The starting design was an antibody Fv directed at an acylphosphatase from a Vulcanimicrobiota bacterium. Structures and outcomes were all computed rather than measured, with changes in binding read from the interface score a structure prediction model gave each variant.

Target sequence: MRERRNVRIRGGVQGVFFRATVRRIASRYDVHGFVRNVGTDVVEIEAEGAAEVVNAFIADVLAHPPPGARIDDLRSEAVAVLRETGFCVKADLRMRAGE

Starting heavy (HC) and light (LC) chains: VH: QVQLVQSGAEVKKPGSSVKVSCKASGGISYFRTAGWVRQAPGQGLEWVGSVDTDDGKTNYARKFQGRVTITADKSSNIAYMELTSLRFEDTAVYYCARLLRTLYDFDSDRHAYIMMVWGQGTTVTVSS VL: QSALTQPPSASGSPGQSVTISCTGTYNNDEYGDFVSWYQQHAGKVPKLMIFEASLRPSGVPDRFSGSKSGNTASLTVSGLQAEDEADYYCSSPLDPDDPFVFGGGTKLTVL

Modelled complex:
């Protein structure tokens, strides 16, 4: 079954090649979506594909952060499938006012 | 690559105290929250408590409140668990663990711990 | 009484599927979202098998799967192998101030 998950990782995760690491890991999986920075301390990943492949990809990211990264908090949720192709680094998302 | 190495086995008398250490190496940035779990012979796993290594906030299981102190030295990447007024039933293997905190959402106080990496265990024996 | 109830034992023959339940005493739709499962072979340290009800860490065989329904989480071991004989523990938060409790454990025997 095709699923898409949004994953947010908070901590010392910016300025440590975290997004590049995520993209490199994604190249080993049949997953589609993106990774980007959010605010000053969050990396957001959306990953889409077969449910078990998406799960394995996310687990691999959590098991192999780049040197110097610190993962403090995790939030994960299922989101709507977009049938996206490819996996890319997206532009940074500023912290949303009033959120 | 993160490894947790605990101090060696301890034999203690009833009424005394024990302090177990847990040193983290490799990928040490993961050690914000350190946790402790014990297992008495032939019994299940039992949560003891945790410490946030950045701010020193602790969370202790109710059973151990008043007898346990969990601390951390951020500069050395060592977490400690001290248990006082030891009883025969405190005989157990004590495990430290690296915890990932998961949240319902980032604005929620509700969270859970995931025991990602475990130390090798420290056997504490309480006997007269 | 434990806030997380597991059957004390389960068994199956090689190649079969076995399901181990973990039932909370709280009637809360969010209960199962935070359930984790740990495997412990005799004399060994526990190992994380499933987290957030259904996510499987890298290196865990895909014959291990997790699910939830209501206040019950389930660990299913399909294609049962002799090496799956171990104790299995679920864990979950109790409330906002207690982020962690273990179930009583289930001894899985492979016949």

Numbering runs sequentially along each chain. CDR-H3 lay along a target strand, where HC R101 and L103 made backbone hydrogen bonds with target L74, and HC F106 covered target R8, R10, V42, D73 and R75. Salt bridges joined HC R32 to target D72, HC D54 to target R70, and HC R101 to target D73. LC F51 and L55 rested on the target's helical residues L62 and N55, respectively.

## Variant 1: HC Y104P

HC Y104, in CDR-H3, hydrogen-bonded to target R75 through its backbone. With proline there, the variant was expected to be a stronger binder and became the incumbent. Proline only grazed R75, but HC L100 gained packing on target L62, while HC F106 gained packing on target L74 and a backbone hydrogen bond to target R10. Replacing tyrosine may have let the loop settle better.

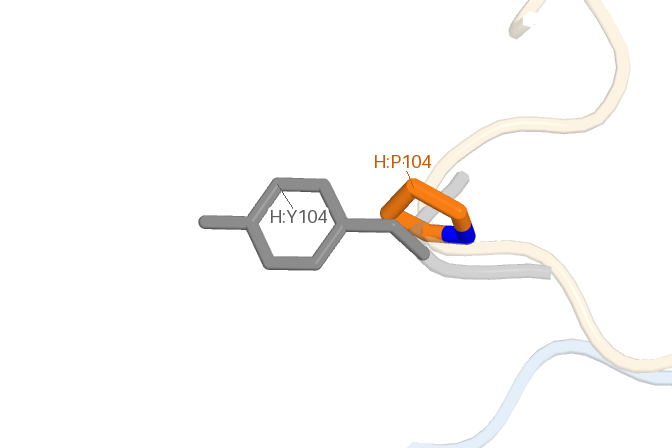
HC Y104P, with no target residue near enough to draw; close-ups show old side chains in gray, new ones in orange and target residues in blue. In every panel, a dashed line is a polar contact in that particular model; only those that persist from model to model count as bonds in the text.

## Variant 2: HC L103E/D105P and LC R56Y

In CDR-H3, HC L103 packed against target D73 and paired backbones with L74, while HC D105 brushed target R75. LC R56, in CDR-L2, lightly touched target E52, N55 and A59. The combination was far inferior by the score, and the model could not place it reliably. Glutamate beside the acidic D73 was a plausible liability, though no mutation was isolated.

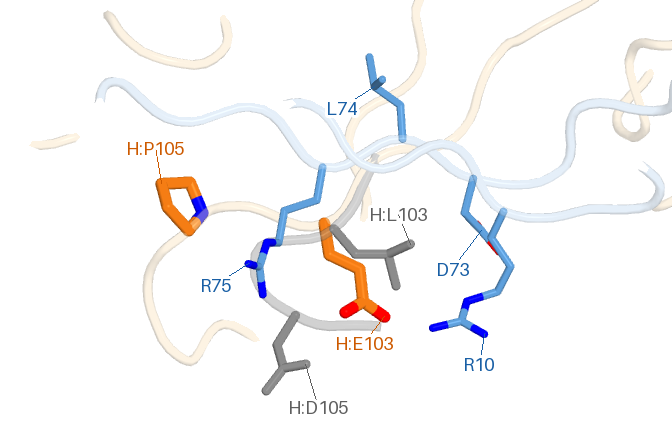
HC L103E/D105P with target R10, D73, L74 and R75.

## Variant 3: HC T33Y

HC T33, in CDR-H1, had no consistent contact with the target. The tyrosine variant was far superior by the score and took over as incumbent. The ring packed against target D72, although HC Y30 lost its contact with target P65. The larger side chain probably filled space beside the strand that threonine could not reach.

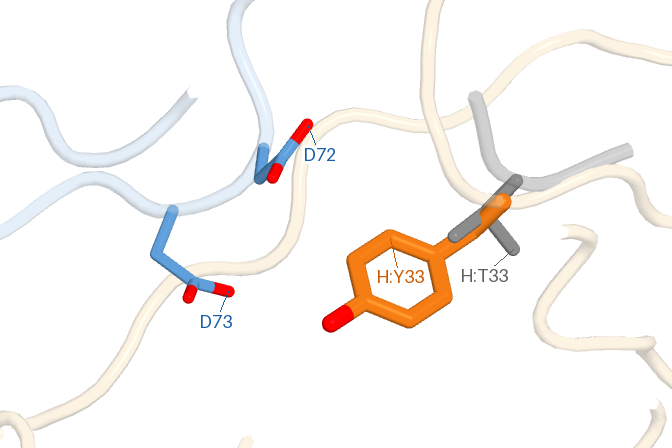
HC T33Y with target D72 and D73.

## Variant 4: HC L103Y

This mutation put an aromatic ring in place of the leucine lying against target D73 and bonded to the L74 backbone. A much weaker binder was expected. Tyrosine kept both contacts, but HC F106 lost its hydrogen bond to target R10, among other shifts. The ring may have been too bulky for the loop to sit as before.

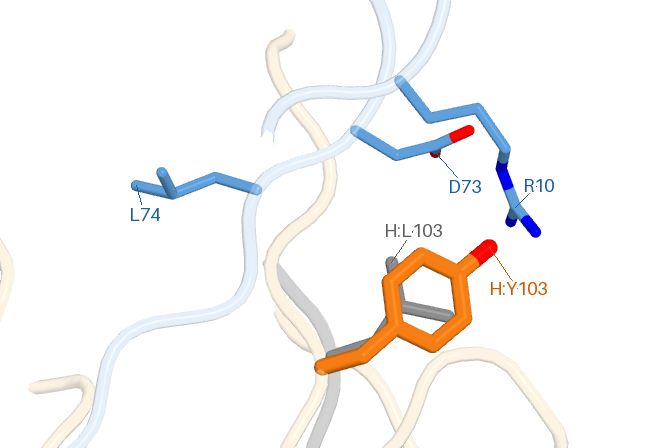
HC L103Y with target R10, D73 and L74.

## Variant 5: LC E52S

LC E52, in CDR-L2, packed against target L74. Shortening it to serine left the score essentially level, and the incumbent stayed. Serine scarcely reached L74, suggesting that this contact contributed little.

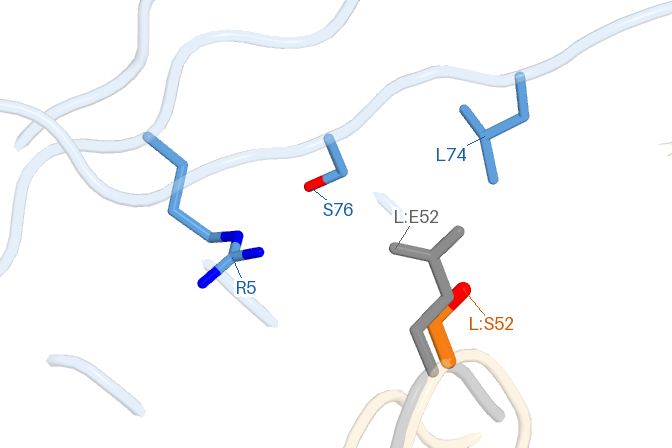
LC E52S with target R5, L74 and S76.

## Variant 6: HC L103A

Here the leucine against target D73 was trimmed to a methyl group. The variant was inferior by the score. Alanine kept the backbone bond to target L74 but lost the D73 packing. HC Y33 gained contacts with D73, while the salt bridge from HC D54 to target R70 disappeared. Taken with the tyrosine result, this suggested that the position suited a medium-sized aliphatic side chain.

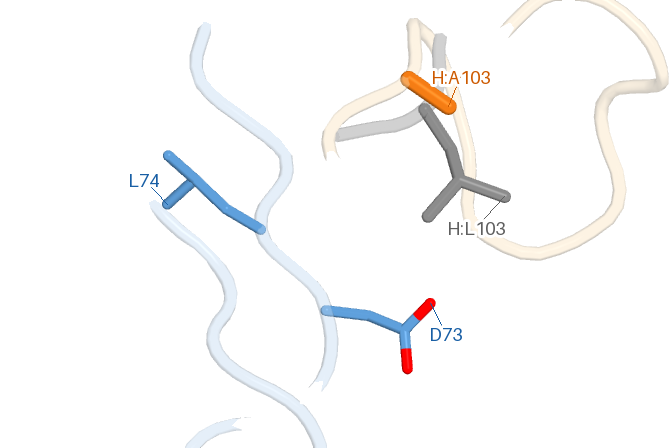
HC L103A with target D73 and L74.

## Variant 7: HC Y33F/D105N and LC L55G

HC Y33 packed on target D72, HC D105 skimmed target R75, and LC L55, in CDR-L2, lay against target R5 and N55. Together the mutations were expected to give a weaker binder. Phenylalanine and asparagine kept their predecessors' contacts, whereas glycine made no lasting ones. Lost leucine packing was a possible cause, but the missing tyrosine hydroxyl or aspartate charge could also have mattered.

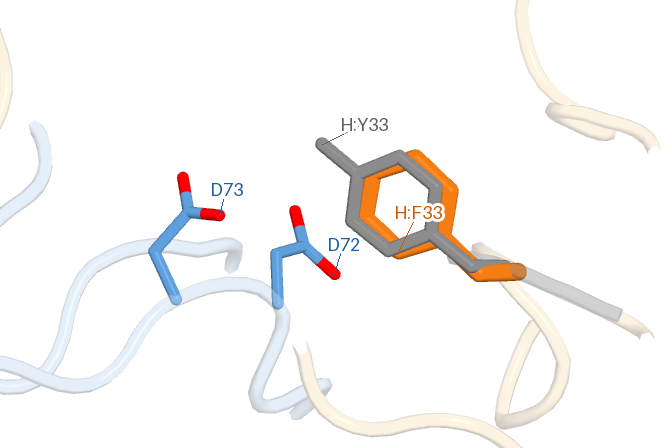
HC Y33F with target D72 and D73.

## Variant 8: HC I28T

HC I28, in CDR-H1, rested on target P67. By the score, threonine was about as good, and it was not adopted. It kept the P67 contact, perhaps because it is branched like isoleucine. LC L55 lost its contact with target R5 at no evident cost.

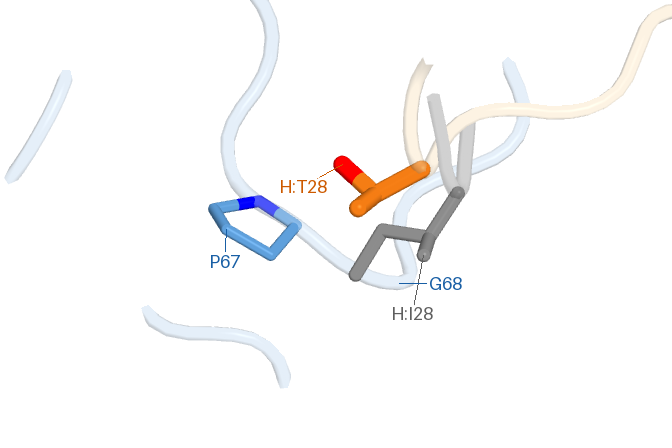
HC I28T with target P67 and G68.

## Variant 9: HC Y30E/R32S/L103N

In CDR-H1, HC Y30 packed on target R70, and HC R32 lay against R70 and formed a salt bridge with D72. HC L103 held its place along target D73 and L74. The variant was expected to be a far weaker binder. No dependable pose emerged. Removing a salt bridge and two hydrophobic side chains probably stripped too much from the interface, though their shares could not be separated.

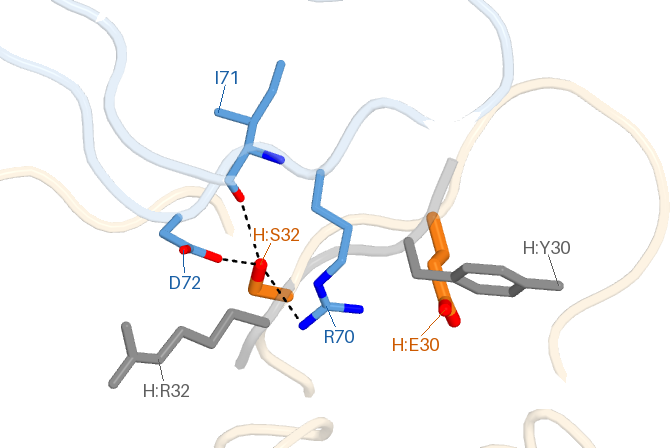
HC Y30E/R32S with target R70, I71 and D72.

## Variant 10: HC I28L

The isoleucine touching target P67 was exchanged for its isomer. Predicted binding hardly moved, leaving the incumbent in place. Leucine made no steady target contact, so the P67 packing appeared dispensable.

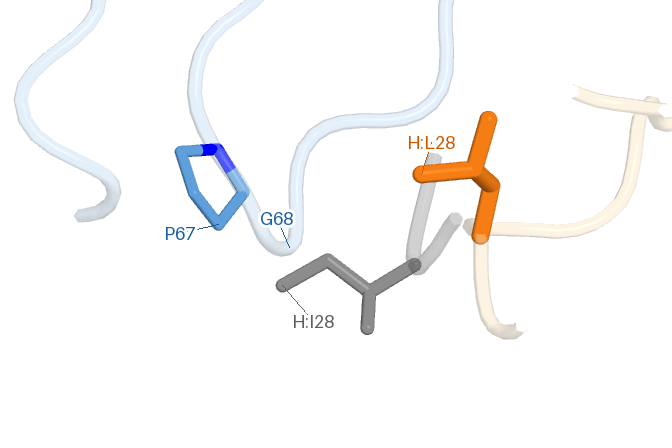
HC I28L with target P67 and G68.

## Variant 11: HC P104Y

HC P104 only grazed target R75, and this mutation restored the original tyrosine, now alongside HC Y33. It was inferior by the score. The backbone hydrogen bond to R75 returned and HC Y33 gained one to target D73, but HC F106 lost its packing on target L74. As in the first variant, tyrosine seemed to suit the loop less well than proline, despite the extra bonding.

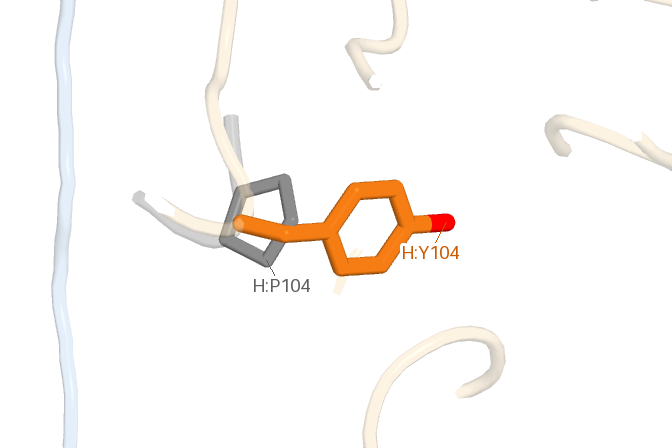
HC P104Y, with no target residue close enough to be drawn.

## Variant 12: HC S29H

HC S29, in CDR-H1, hydrogen-bonded to the backbone of target A69. The histidine variant was expected to bind about as well and was not carried forward. It traded that bond for glancing contacts with target P67, G68 and A69, suggesting that this edge of the interface was permissive.

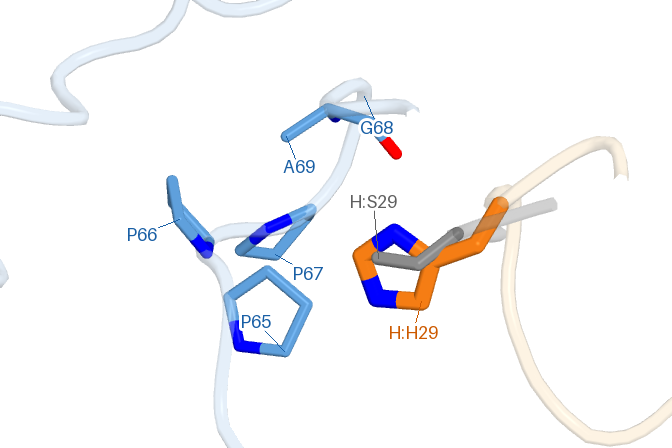
HC S29H with target P65, P66, P67, G68 and A69.

## Variant 13: LC L55E

LC L55 packed against target R5 and N55. Glutamate there was expected to make a weaker binder. It formed a salt bridge with R5 but gave up the N55 packing. Since the R5 contact had vanished harmlessly in other variants, nonpolar cover of N55 was probably worth more than an exposed charge pair.

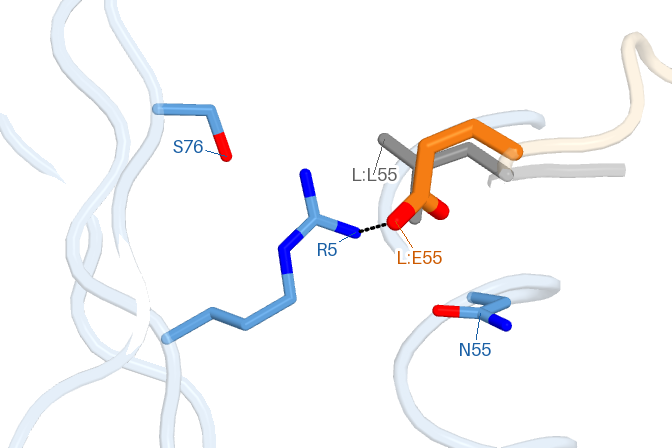
LC L55E with target R5, N55 and S76.

## Variant 14: HC F31E/P104R/F106L

HC F31, in CDR-H1, lightly touched target R70 and I71, and HC P104 grazed target R75. HC F106 spread over target R8, I9, R10, V42, D73, L74 and R75, with a backbone hydrogen bond to R10. The variant was superior by the score and became the incumbent.

Glutamate barely reached R70, and arginine made a backbone hydrogen bond to R75. Leucine kept the R10 bond and the packing on R8, R10, V42 and R75. HC Y30 gained packing on target I71 and a hydrogen bond to the target L62 backbone, while HC Y33 bonded to D73. LC R56 lost its salt bridge with target E52. The heavy-chain loops may have seated better overall, but no single mutation could be credited.

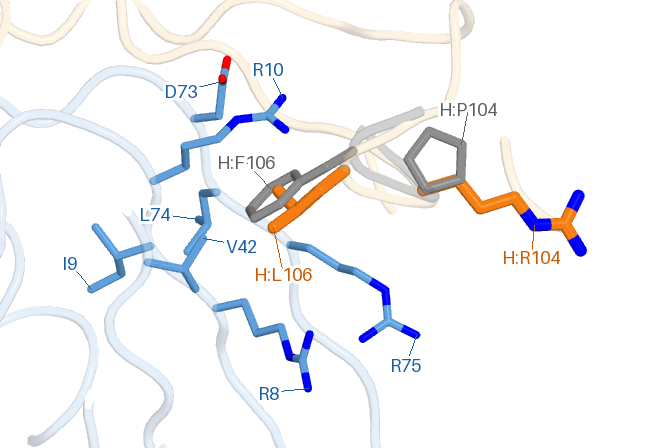
HC P104R/F106L with target R8, I9, R10, V42, D73, L74 and R75.

## Variant 15: HC R32E and LC R56M/P57L

HC R32 packed on target R70 and D72 and formed a salt bridge with the latter. LC R56 and P57, in CDR-L2, only brushed target A59. The score put this variant far below the incumbent, and its placement was uncertain. Reversing the charge opposite D72 was the likeliest cause, although the LC mutations could have contributed.

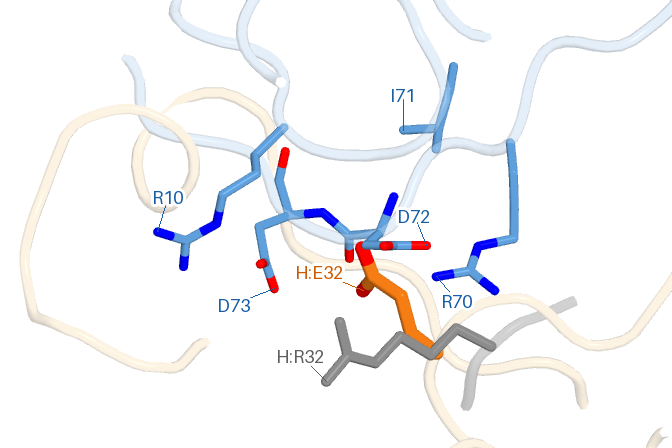
HC R32E, laid onto the earlier design's pose, with target R10, R70, I71, D72 and D73.

## Variant 16: HC T102L

HC T102, in CDR-H3, packed on target L74. Leucine was neither superior nor inferior by the score, so threonine stayed. The L74 contact persisted and HC R101 gained packing on target D73, but LC F51 and E52 lost theirs on target A59 and L74, respectively. These shifts may have cancelled out.

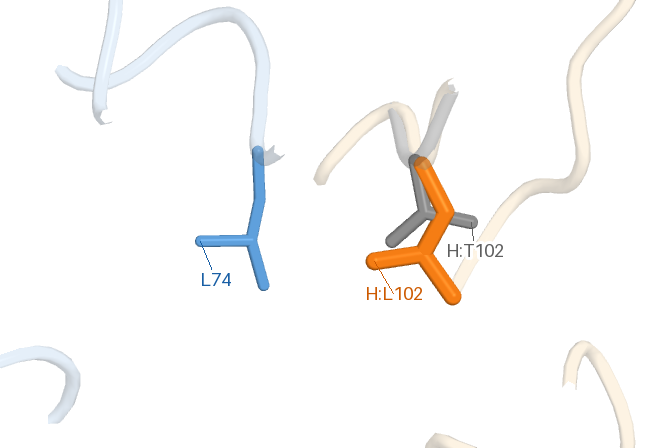
HC T102L with target L74.

## Variant 17: HC R32Y/D105T and LC S58T

HC R32 supplied the salt bridge to target D72 and packed on R70. HC D105 skimmed target R75, and LC S58, in CDR-L2, skimmed target A63 and H64. A far weaker binder was expected, and the model found no convincing pose. Every variant lacking HC R32 had ended this way, which pointed to its salt bridge, although each carried other mutations too.

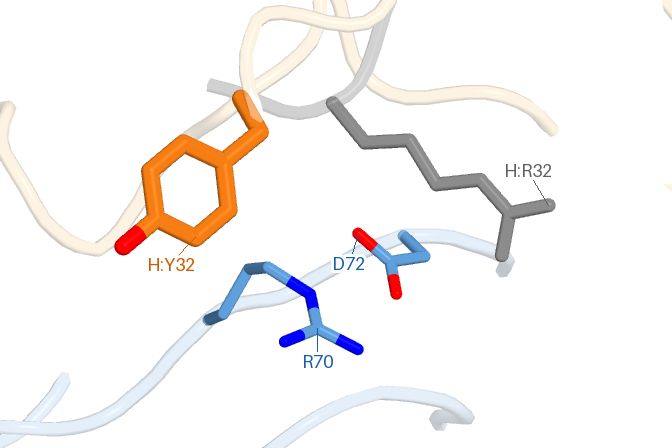
HC R32Y with target R70 and D72.

## The final design

The best design was variant 14, which differed from the start by HC F31E/T33Y/Y104R/F106L. It was far superior to the start by the score, and its interface was predicted with confidence.

Final sequences: VH: QVQLVQSGAEVKKPGSSVKVSCKASGGISYERYAGWVRQAPGQGLEWVGSVDTDDGKTNYARKFQGRVTITADKSSNIAYMELTSLRFEDTAVYYCARLLRTLRDLDSDRHAYIMMVWGQGTTVTVSS VL: QSALTQPPSASGSPGQSVTISCTGTYNNDEYGDFVSWYQQHAGKVPKLMIFEASLRPSGVPDRFSGSKSGNTASLTVSGLQAEDEADYYCSSPLDPDDPFVFGGGTKLTVL

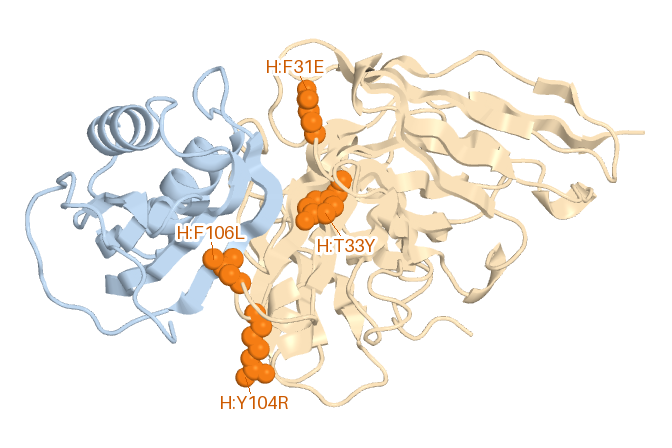
The whole final complex, with the target in pale blue, the binder in pale orange and side chains that differ from the start as orange spheres.

## What the target wants

The predictions favored a binder built around the target strand from R70 to R75. CDR-H3 held it through backbone hydrogen bonds from HC 101, 103 and 104, with leucine preferred at HC 103. Tyrosine at HC 33, against target D72 and D73, gave the largest single-mutation gain. Arginine at HC 32 appeared important opposite D72. The salt bridges from HC R101 to target D73 and HC D54 to target R70 were also in the best design, though neither residue was varied.

Around that core, the predictions supported a hydrophobic residue at HC 106 over target R8, R10 and V42, and leucine at LC 55 against target N55. Proline beat tyrosine at HC 104, and arginine served there in combination with other mutations. HC 28, 29 and 102 and LC 52 tolerated the substitutions tried, without gain.

The predictions argued against enlarging or shrinking HC L103, returning tyrosine to HC 104, replacing HC R32, or trading the packing at LC 55 for a salt bridge.